Interviewer: What surface of the target does this nanobody cover?

Designer: The target is a ubiquinone-binding protein from Fastidiosibacteraceae. The nanobody covers a largely hydrophobic helix and, beside it, a glycine-rich turn and a strand bearing charged side chains. All structures and effects on binding here are computed predictions, not measurements.

Interviewer: The target sequence is: MTTIHRTALVEYSAKEMYDLVNDIDKYPQFLPMCQAVEVHMHTETEAEATLKIAKGGVKIDFGTHNDMIPNKEIKIRLIKGPFKRLLGVWHFIPLNDKACKVTLDLEFEFSSKVMALALGVVFNTLANTMLDAFCKRAKTVYGAEAV

The starting nanobody is: EVQLVESGGGVVQPGGSLRLSCAASGFTFSDHPMYWYRQAAGIERELIASITDEGLTNYVDSVKGRFTISRDNSENTMYLQMNSLRAEDTGLYYCAKLRDVTIISAEDFGDGNIVWGQGTLVTVSS

Here is the predicted structure of the unmutated complex.
Amino acid sequence: MTTIHRTALVEYSAKEMYDLVNDIDKYPQFLPMCQAVEVHMHTETEAEATLKIAKGGVKIDFGTHNDMIPNKEIKIRLIKGPFKRLLGVWHFIPLNDKACKVTLDLEFEFSSKVMALALGVVFNTLANTMLDAFCKRAKTVYGAEAV
Amino acid sequence: EVQLVESGGGVVQPGGSLRLSCAASGFTFSDHPMYWYRQAAGIERELIASITDEGLTNYVDSVKGRFTISRDNSENTMYLQMNSLRAEDTGLYYCAKLRDVTIISAEDFGDGNIVWGQGTLVTVSS
């Protein structure tokens, strides 16, 4: 079982950061390693998608189901992939109207020790850099140059 | 065609060292992770070490601290430095590359999706 906890304080509202994380179709535009996304369903409170990850000749597809509380929380669970278990929670906590605290908590276990040995570095890199990528994306979408 | 050729095996006393090499051809070596497996008599091949295209490494507990995987992308060669060898390290050592497949489950990382070398024999005995 691997656990990851990441936190960022950003000068963007909770809604703005929630909207970035919830805009799954755009992930290939800015997330390193994300080659493509297939969104199967996306309502205000639920989403299902397959993320296609590639790094250094390794290609991984994994499918997730998200349960959302708009502007507050995105819970992620696995529906397919090389994992025995994967659970994630994004929280978007307002500091004021123009700033928030964003947290990502991930728990995962690969389906075997062979998978962990073979793929662990690739997925750990994705998991550890994902919040930073969203923070950089916020600058592009909401900054003065993003008109 | 992808080809992997191991070398450097031999007979060594317990506590000794060996360095294995894997010469690779038929693909862009620098873009791919590489793997070492070993196989003791009567046992399935065991993945023991991995190295990413960028040089990040991982090991099974039984070899951690004794074995070092490395690569030289300019020579299309992967290495396994084996120190403090034990009788239990005796076996056939293979380098391996994953075929260009998408991994969705553990079965996708099975023998049918792995390119193997011929193996090089390591014998640890006194």
């Amino acid at each position: 079982m691997t656990t990851i906890h990441r936190t960022a304080l950003v000068e963007y509202s909770a809604k703005e950061m929630y909207d970035l994380v919830n805009d799954i179709d755009k992930y290939p535009q800015f997330l390193p390693m994300c080659q493509a996304v297939e969104v199967h369903m996306h309502t205000e409170t639920e989403a299902e998608a397959t993320l296609k990850i590639a790094k250094g000749g390794v290609k991984i597809d994994f499918g997730t189901h998200n349960d959302m509380i708009p502007n507050k929380e995105i819970k992620i669970r696995l529906i397919k992939g090389p994992f025995k278990r994967l659970l994630g929670v994004w929280h978007f906590i307002p500091l004021n109207d123009k700033a928030c605290k964003v947290t990502l908590d991930l728990e995962f276990e690969f389906s075997s020790k062979v998978m962990a040995l073979a793929l662990g570095v690739v997925f750990n890199t994705l998991a550890n850099t994902m919040l930073d990528a969203f923070c950089k994306r916020a600058k592009t979408v909401y900054g003065a140059e993003a008109v | 065609e992808v080809q992997l050729v191991e070398s450097g095996g031999g007979v060594v006393q317990p506590g000794g060292s060996l360095r294995l090499s894997c010469a690779a051809s038929g693909f862009t070596f620098s873009d791919h992770p590489m793997y070492w497996y070993r196989q003791a008599a009567g046992i399935e091949r065991e993945l023991i070490a991995s190295i990413t295209d960028e040089g990040l490494t991982n090991y099974v507990d039984s070899v951690k601290g004794r074995f070092t995987i490395s690569r030289d992308n300019s020579e299309n060669t992967m290495y396994l430095q084996m120190n403090s060898l034990r009788a239990e390290d005796t076996g056939l050592y293979y380098c391996a590359k994953l075929r260009d497949v998408t991994i969705i489950s553990a079965e996708d990382f099975g023998d049918g999706n792995i390119v193997w070398g011929q193996g090089t024999l390591v014998t640890v005995s006194s």

Numbering is sequential along each chain, not an antibody scheme. The first trial puts phenylalanine in place of Ser105 and methionine in place of Phe109, in the binder's CDR3 loop. Ser105 grazes target Gly81, Pro82 and Met115, while Phe109 rests on target Val114, Met115 and Ala118. Is this worth pursuing?

Designer: No, it is predicted to bind worse. No reliable pose emerges. Losing the ring against the helix may matter, but the two substitutions are not separated.

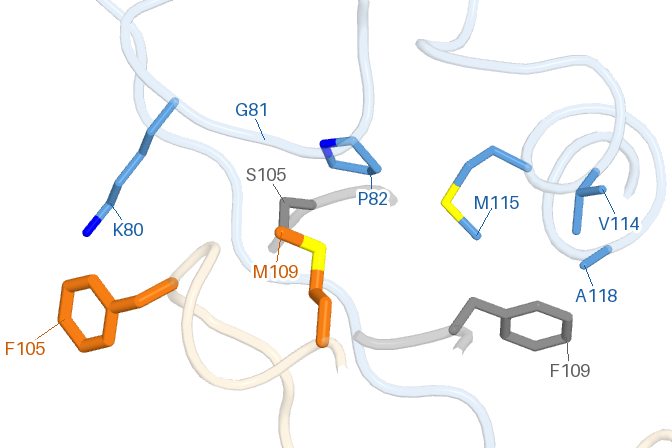
Methionine in place of Phe109 and phenylalanine in place of Ser105, overlaid on the earlier pose near target Pro82 and Met115, with old side chains gray, new ones orange and target residues blue. Only one of the repeated predictions is pictured each time, with dashes for its possible hydrogen bonds; the text counts only contacts that most of the models share.

Interviewer: Take valine in place of Tyr35 in CDR1 and tyrosine in place of Asn58 in CDR2. The originals contact target Ala118 and Leu117, respectively. How does that stack up against the working design?

Designer: Behind it in predicted binding, with no dependable pose. Valine may be too short to reach the helix, though either substitution could be responsible.

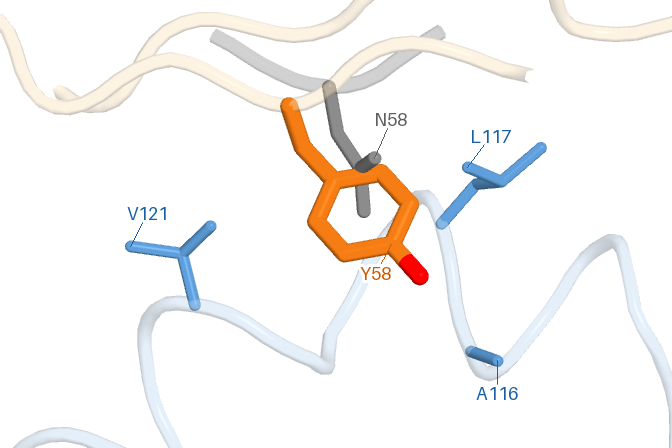
Tyrosine in place of Asn58, near target Leu117 and Val121.

Interviewer: Next come glutamine in place of Asp53, which meets target Gly56, and arginine in place of Ala106, which meets target Met115. Is that a downgrade?

Designer: Yes, a large predicted downgrade. The binder cannot be placed with confidence. Both substitutions make it more positive, which may suit this lysine-bearing surface poorly.

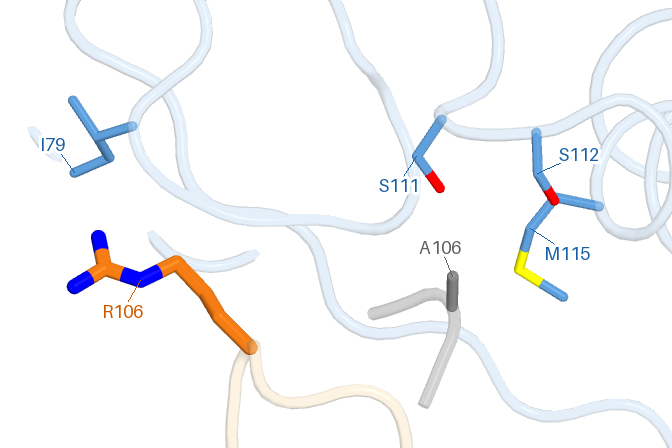
Arginine in place of Ala106, overlaid on the earlier pose near target Ser112 and Met115.

Interviewer: Binder His32 brushes target Gly56 and Gly57, and Asn58 lies against target Leu117. Is binding better with tyrosine in place of His32 and alanine in place of Asn58?

Designer: Not better; the prediction is about unchanged. The tyrosine settles against target Gly57, while the alanine only skims Leu117 and Val121. Neither is kept.

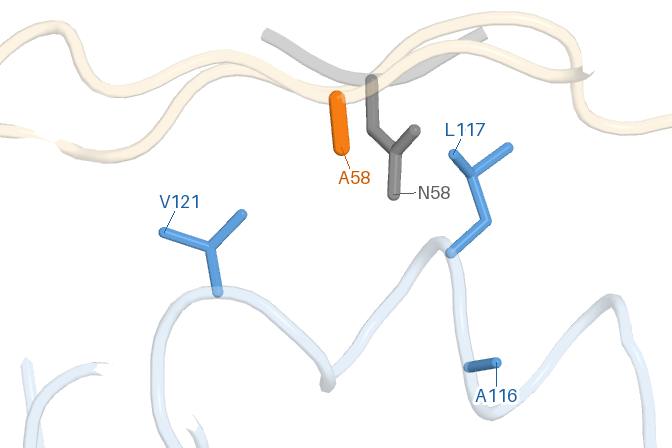
Alanine in place of Asn58, near target Ala116 and Leu117.

Interviewer: Is leucine in place of Phe109, the ring on target Val114, Met115 and Ala118, predicted to be an improvement?

Designer: No, a step backward, and the pose becomes uncertain. Leucine is also hydrophobic, so this patch probably favors the ring's size or flat face.

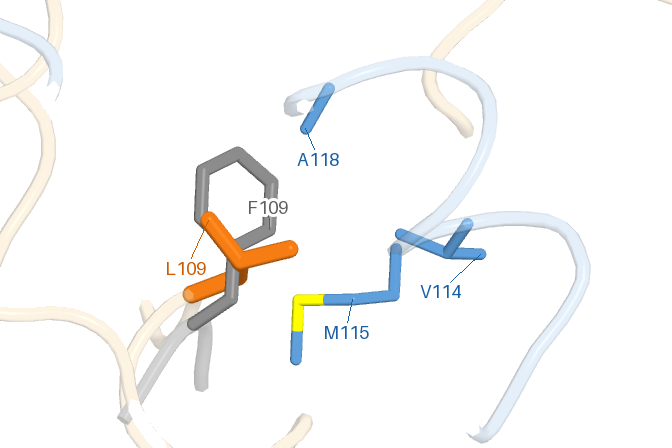
Leucine in place of Phe109, near target Val114, Met115 and Ala118.

Interviewer: Would alanine in place of Asn58 hurt on its own, given the asparagine's contact with target Leu117?

Designer: No, little effect is expected. Alanine hardly reaches target Leu117 and Val121, while binder framework residue Leu47 gains contact with target Ala118. The asparagine seems dispensable here, but it stays.

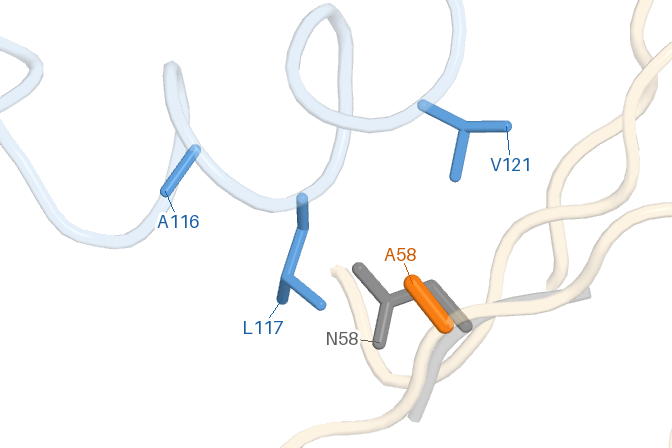
Alanine in place of Asn58, near target Leu117 and Val121.

Interviewer: In CDR3, Ile103 forms backbone hydrogen bonds with target Lys59 and Asp61 and leans on Leu119. Is phenylalanine in place of Ile103 worth pursuing?

Designer: No, modelled binding is worse, without a trustworthy pose. The ring may be too bulky where the loop pairs with the target strand.

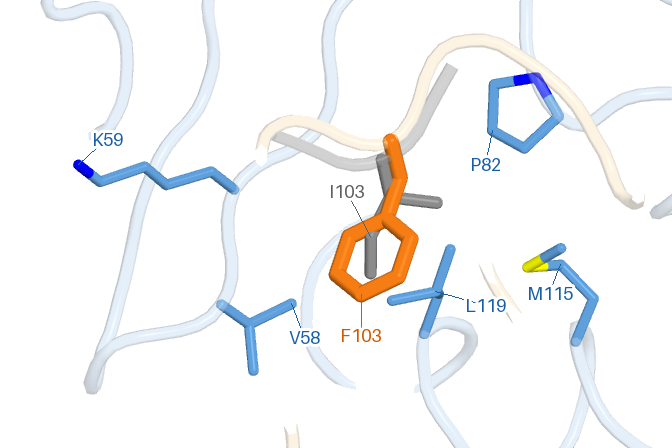
Phenylalanine in place of Ile103, near target Lys59 and Leu119.

Interviewer: How do serine in place of Thr52 and proline in place of Asn58 compare with the working design? The originals touch target Val121 and Leu117, respectively.

Designer: They fall behind in the prediction, with no settled pose to inspect. Proline might distort the CDR2 backbone, but its effect is not isolated.

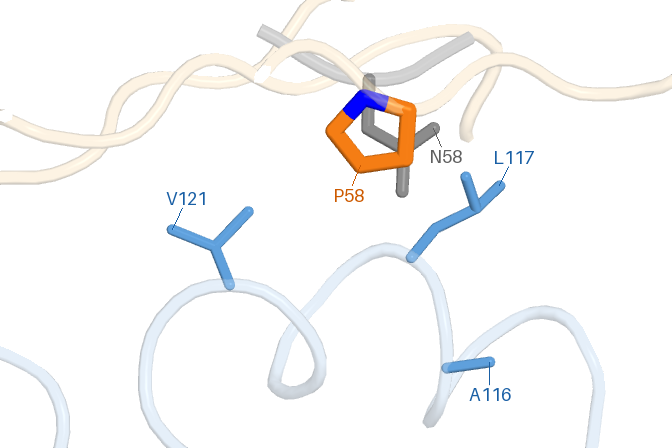
Proline in place of Asn58, near target Leu117 and Val121.

Interviewer: Consider phenylalanine in place of Pro33, which sits on target Val58, and glutamate in place of Ala106, which sits on target Met115. Should that count as a downgrade?

Designer: No, it is a large predicted upgrade and becomes the working design. Phe33 spans target Lys55, Gly56, Val58 and Val122, with a backbone hydrogen bond to Gly56. Glu106 keeps the Met115 contact and hydrogen-bonds to target Ser112. Binder Tyr35 gains a hydrogen bond to the backbone of target Ala118, and binder Leu47 and Leu98 add packing. The ring plausibly bridges turn and helix while the glutamate secures the helix's start, but the credit belongs to the pair.

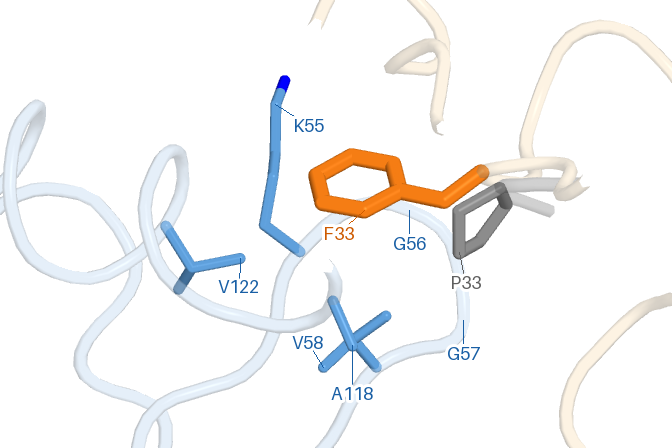
Phenylalanine in place of Pro33, near target Lys55, Val58 and Val122.

Interviewer: Binder Ile104 only grazes target Asp61, Gly81 and Pro82. Is binding better with aspartate in place of Ile104?

Designer: No, it is computed to be worse. The aspartate brushes those residues and target Lys80, and among other shifts, binder Ile103 loses its backbone bond to target Asp61. Repulsion between the two aspartates may disturb the pairing.

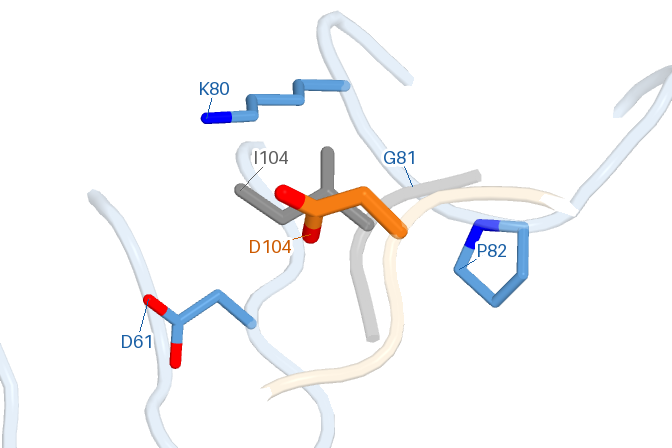
Aspartate in place of Ile104, near target Asp61 and Lys80.

Interviewer: Now take glutamine in place of Asn58, on target Leu117, and leucine in place of Ile103, which holds target Lys59, Asp61 and Leu119. Is that an improvement?

Designer: No, a predicted step backward. Gln58 shifts to target Val121, and Leu103 keeps only the backbone bond to Lys59. Binder Leu47 and Glu106 also lose some helix packing. Isoleucine's branching near the backbone may suit strand pairing better, though the glutamine could contribute.

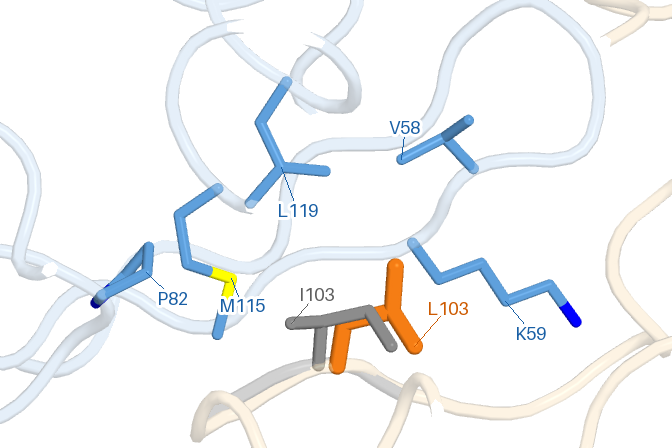
Leucine in place of Ile103, near target Lys59 and Leu119.

Interviewer: Would asparagine in place of Glu106 hurt? The glutamate bonds to target Ser112 and lies along Met115.

Designer: Yes, it is predicted to hurt. Asparagine makes only glancing contact with target Ser111, Ser112 and Met115. The position probably needs glutamate's reach, its charge, or both.

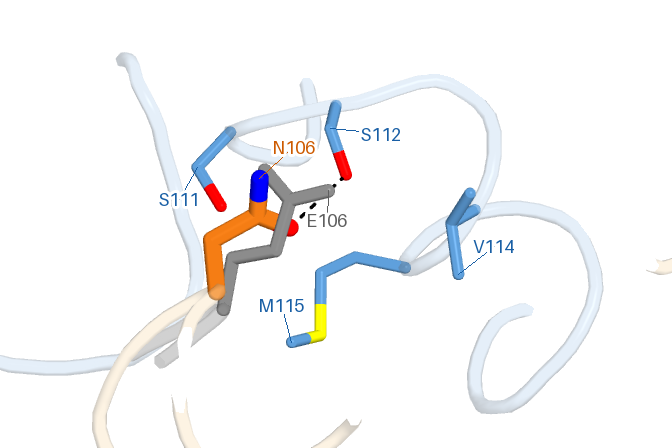
Asparagine in place of Glu106, near target Ser112 and Met115.

Interviewer: Binder Phe33 covers target Lys55, Gly56, Val58 and Val122, and binder Asp53 now forms a salt bridge with that lysine. Is tyrosine in place of Phe33, with phenylalanine in place of Asp53, worth pursuing?

Designer: No, predicted binding is far worse. Tyr33 keeps most contacts, trading target Lys55 for Val121. Phe53 lies against target Lys55 and Gly56 but cannot form the salt bridge. That loss, or burial of the tyrosine hydroxyl, could explain the drop.

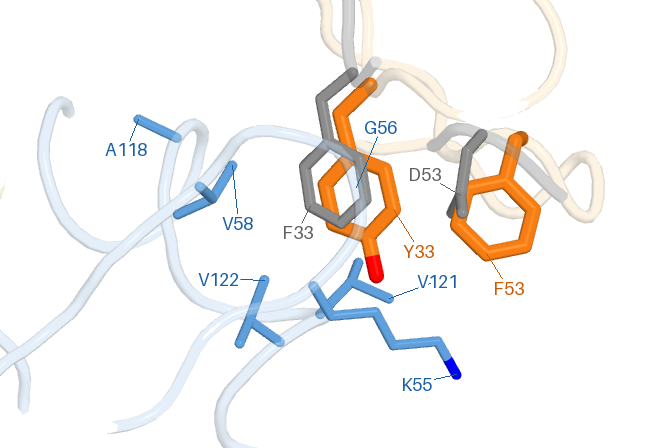
Tyrosine in place of Phe33 and phenylalanine in place of Asp53, near target Lys55 and Val58.

Interviewer: How does glutamate in place of Asp53, the partner of target Lys55, stack up against the working design?

Designer: Ahead of it in modelled binding, so it is carried forward. Glu53 keeps the salt bridge and also packs against the lysine, while binder Phe33 gains target Val121. The extra methylene probably lets the charges pair more comfortably.

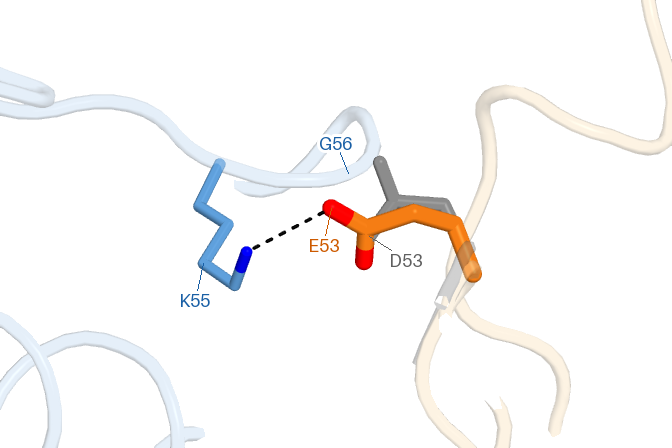
Glutamate in place of Asp53, near target Lys55 and Gly56.

Interviewer: Next is tyrosine in place of both Asn58, on target Leu117, and Ile103, on target Lys59, Asp61 and Leu119. Is that a downgrade?

Designer: Yes, a predicted downgrade. Tyr58 covers target Leu117 and Val121, but Tyr103 retains only the backbone bond to Lys59, and nearby packing rearranges. This again suggests a fit specific to isoleucine, although two positions change.

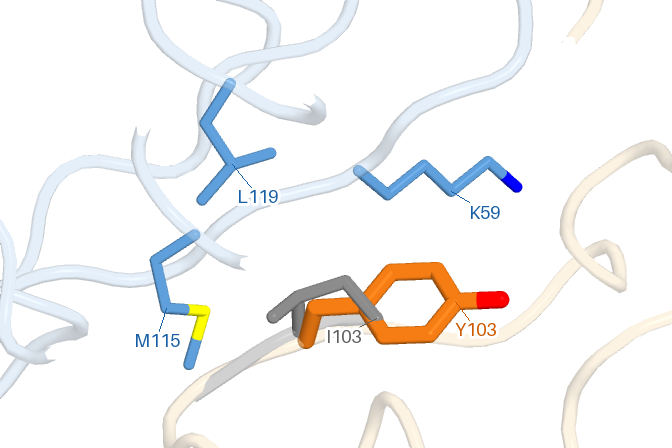
Tyrosine in place of Ile103, near target Lys59 and Leu119.

Interviewer: Is binding better with serine in place of Asp31 and alanine in place of Glu53? Asp31 now just skims target Gly56 and Gly57, while Glu53 pairs with target Lys55.

Designer: No, it is expected to be worse. Ser31 skims the same glycines, and Ala53 has no lasting contact. Losing the hold on the lysine is the likelier cause.

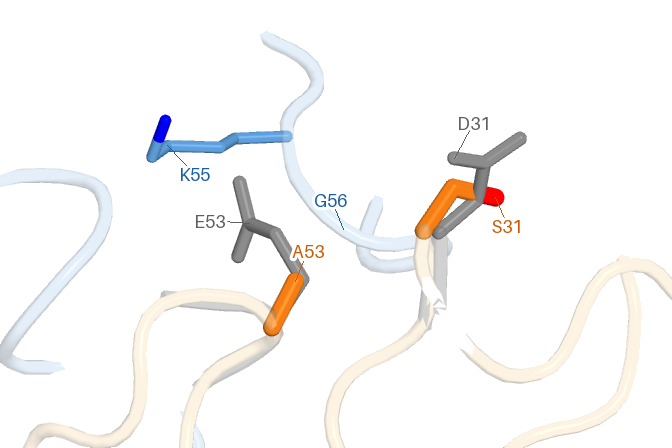
Serine in place of Asp31 and alanine in place of Glu53, near target Lys55 and Gly56.

Interviewer: Is threonine in place of Ile104, which lightly touches target Asp61, Gly81 and Pro82, predicted to be an improvement?

Designer: No, roughly equal, so isoleucine stays. Threonine makes the same faint contacts, suggesting that aspartate's problem is its charge or shape more than polarity alone.

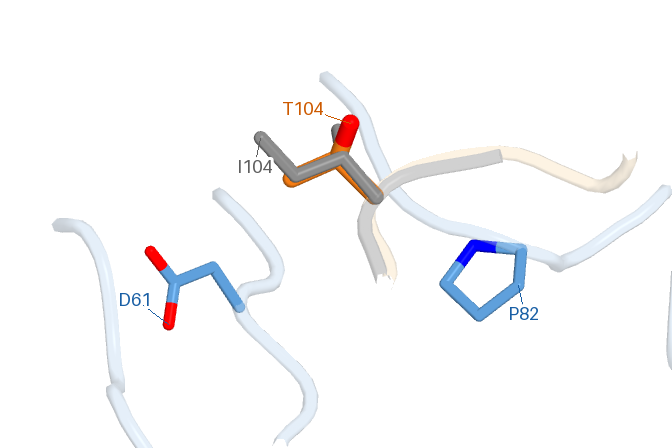
Threonine in place of Ile104, near target Asp61 and Pro82.

Interviewer: Would alanine in place of Thr52 and lysine in place of Arg99 hurt? Thr52 rests on target Val121, and Arg99 in CDR3 grazes target Gly57.

Designer: No, they are predicted to help, and both are kept. Ala52 scarcely reaches Val121, and Lys99 has no consistent contact. The gains lie elsewhere: binder Glu53 meets target Gly56, binder Leu56 meets target Val121, and binder Asn58 hydrogen-bonds to the backbone of target Ala116. A smaller residue may let CDR2 settle closer, but neither substitution is tested alone.

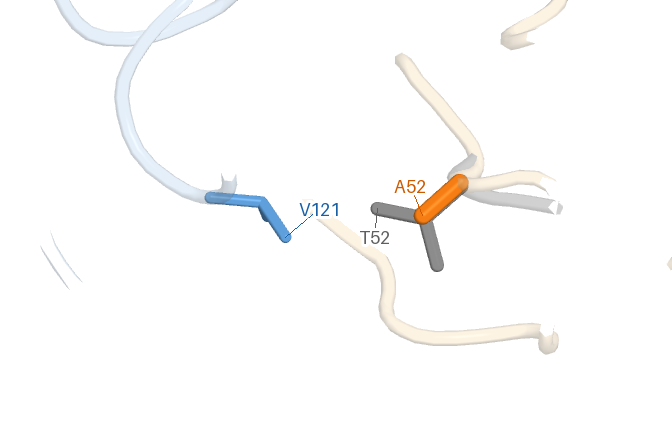
Alanine in place of Thr52, near target Val121.

Interviewer: Which design is best overall?

Designer: The one carrying Phe33, Ala52, Glu53, Lys99 and Glu106. It is predicted to bind far better than the start, with a confidently modelled interface.

Its sequence is: EVQLVESGGGVVQPGGSLRLSCAASGFTFSDHFMYWYRQAAGIERELIASIAEEGLTNYVDSVKGRFTISRDNSENTMYLQMNSLRAEDTGLYYCAKLKDVTIISEEDFGDGNIVWGQGTLVTVSS

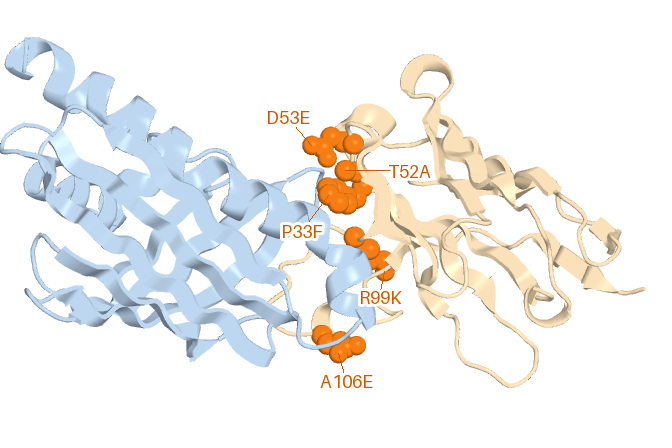
The whole final complex, with the target pale blue, the binder pale orange and side chains that differ from the start as orange spheres.

Interviewer: What does this target want from a binder?

Designer: The predictions favor hydrophobic cover for the helix, with binder Phe33 linking it to the turn and Phe109 against target Met115 and Ala118. Binder Leu47 and Leu56 extend that cover, while Tyr35, Ser50 and Asn58 hydrogen-bond to the helix backbone. Along the strand, they favor isoleucine at binder position 103, paired backbone to backbone with target Lys59 and Asp61.

Around that core, they favor well-placed acids: binder Glu53 and Glu54 for target Lys55, Asp100 for target Lys59, and Glu106 for target Ser112. Alanine suits binder position 52, at least alongside Lys99.

They argue against leucine at 109, phenylalanine at 103, asparagine at 106 and aspartate at 104, beside the target's own Asp61. Every variant that removes the acid at 53 or replaces Ile103 also has worse predicted binding, although most carry a second substitution.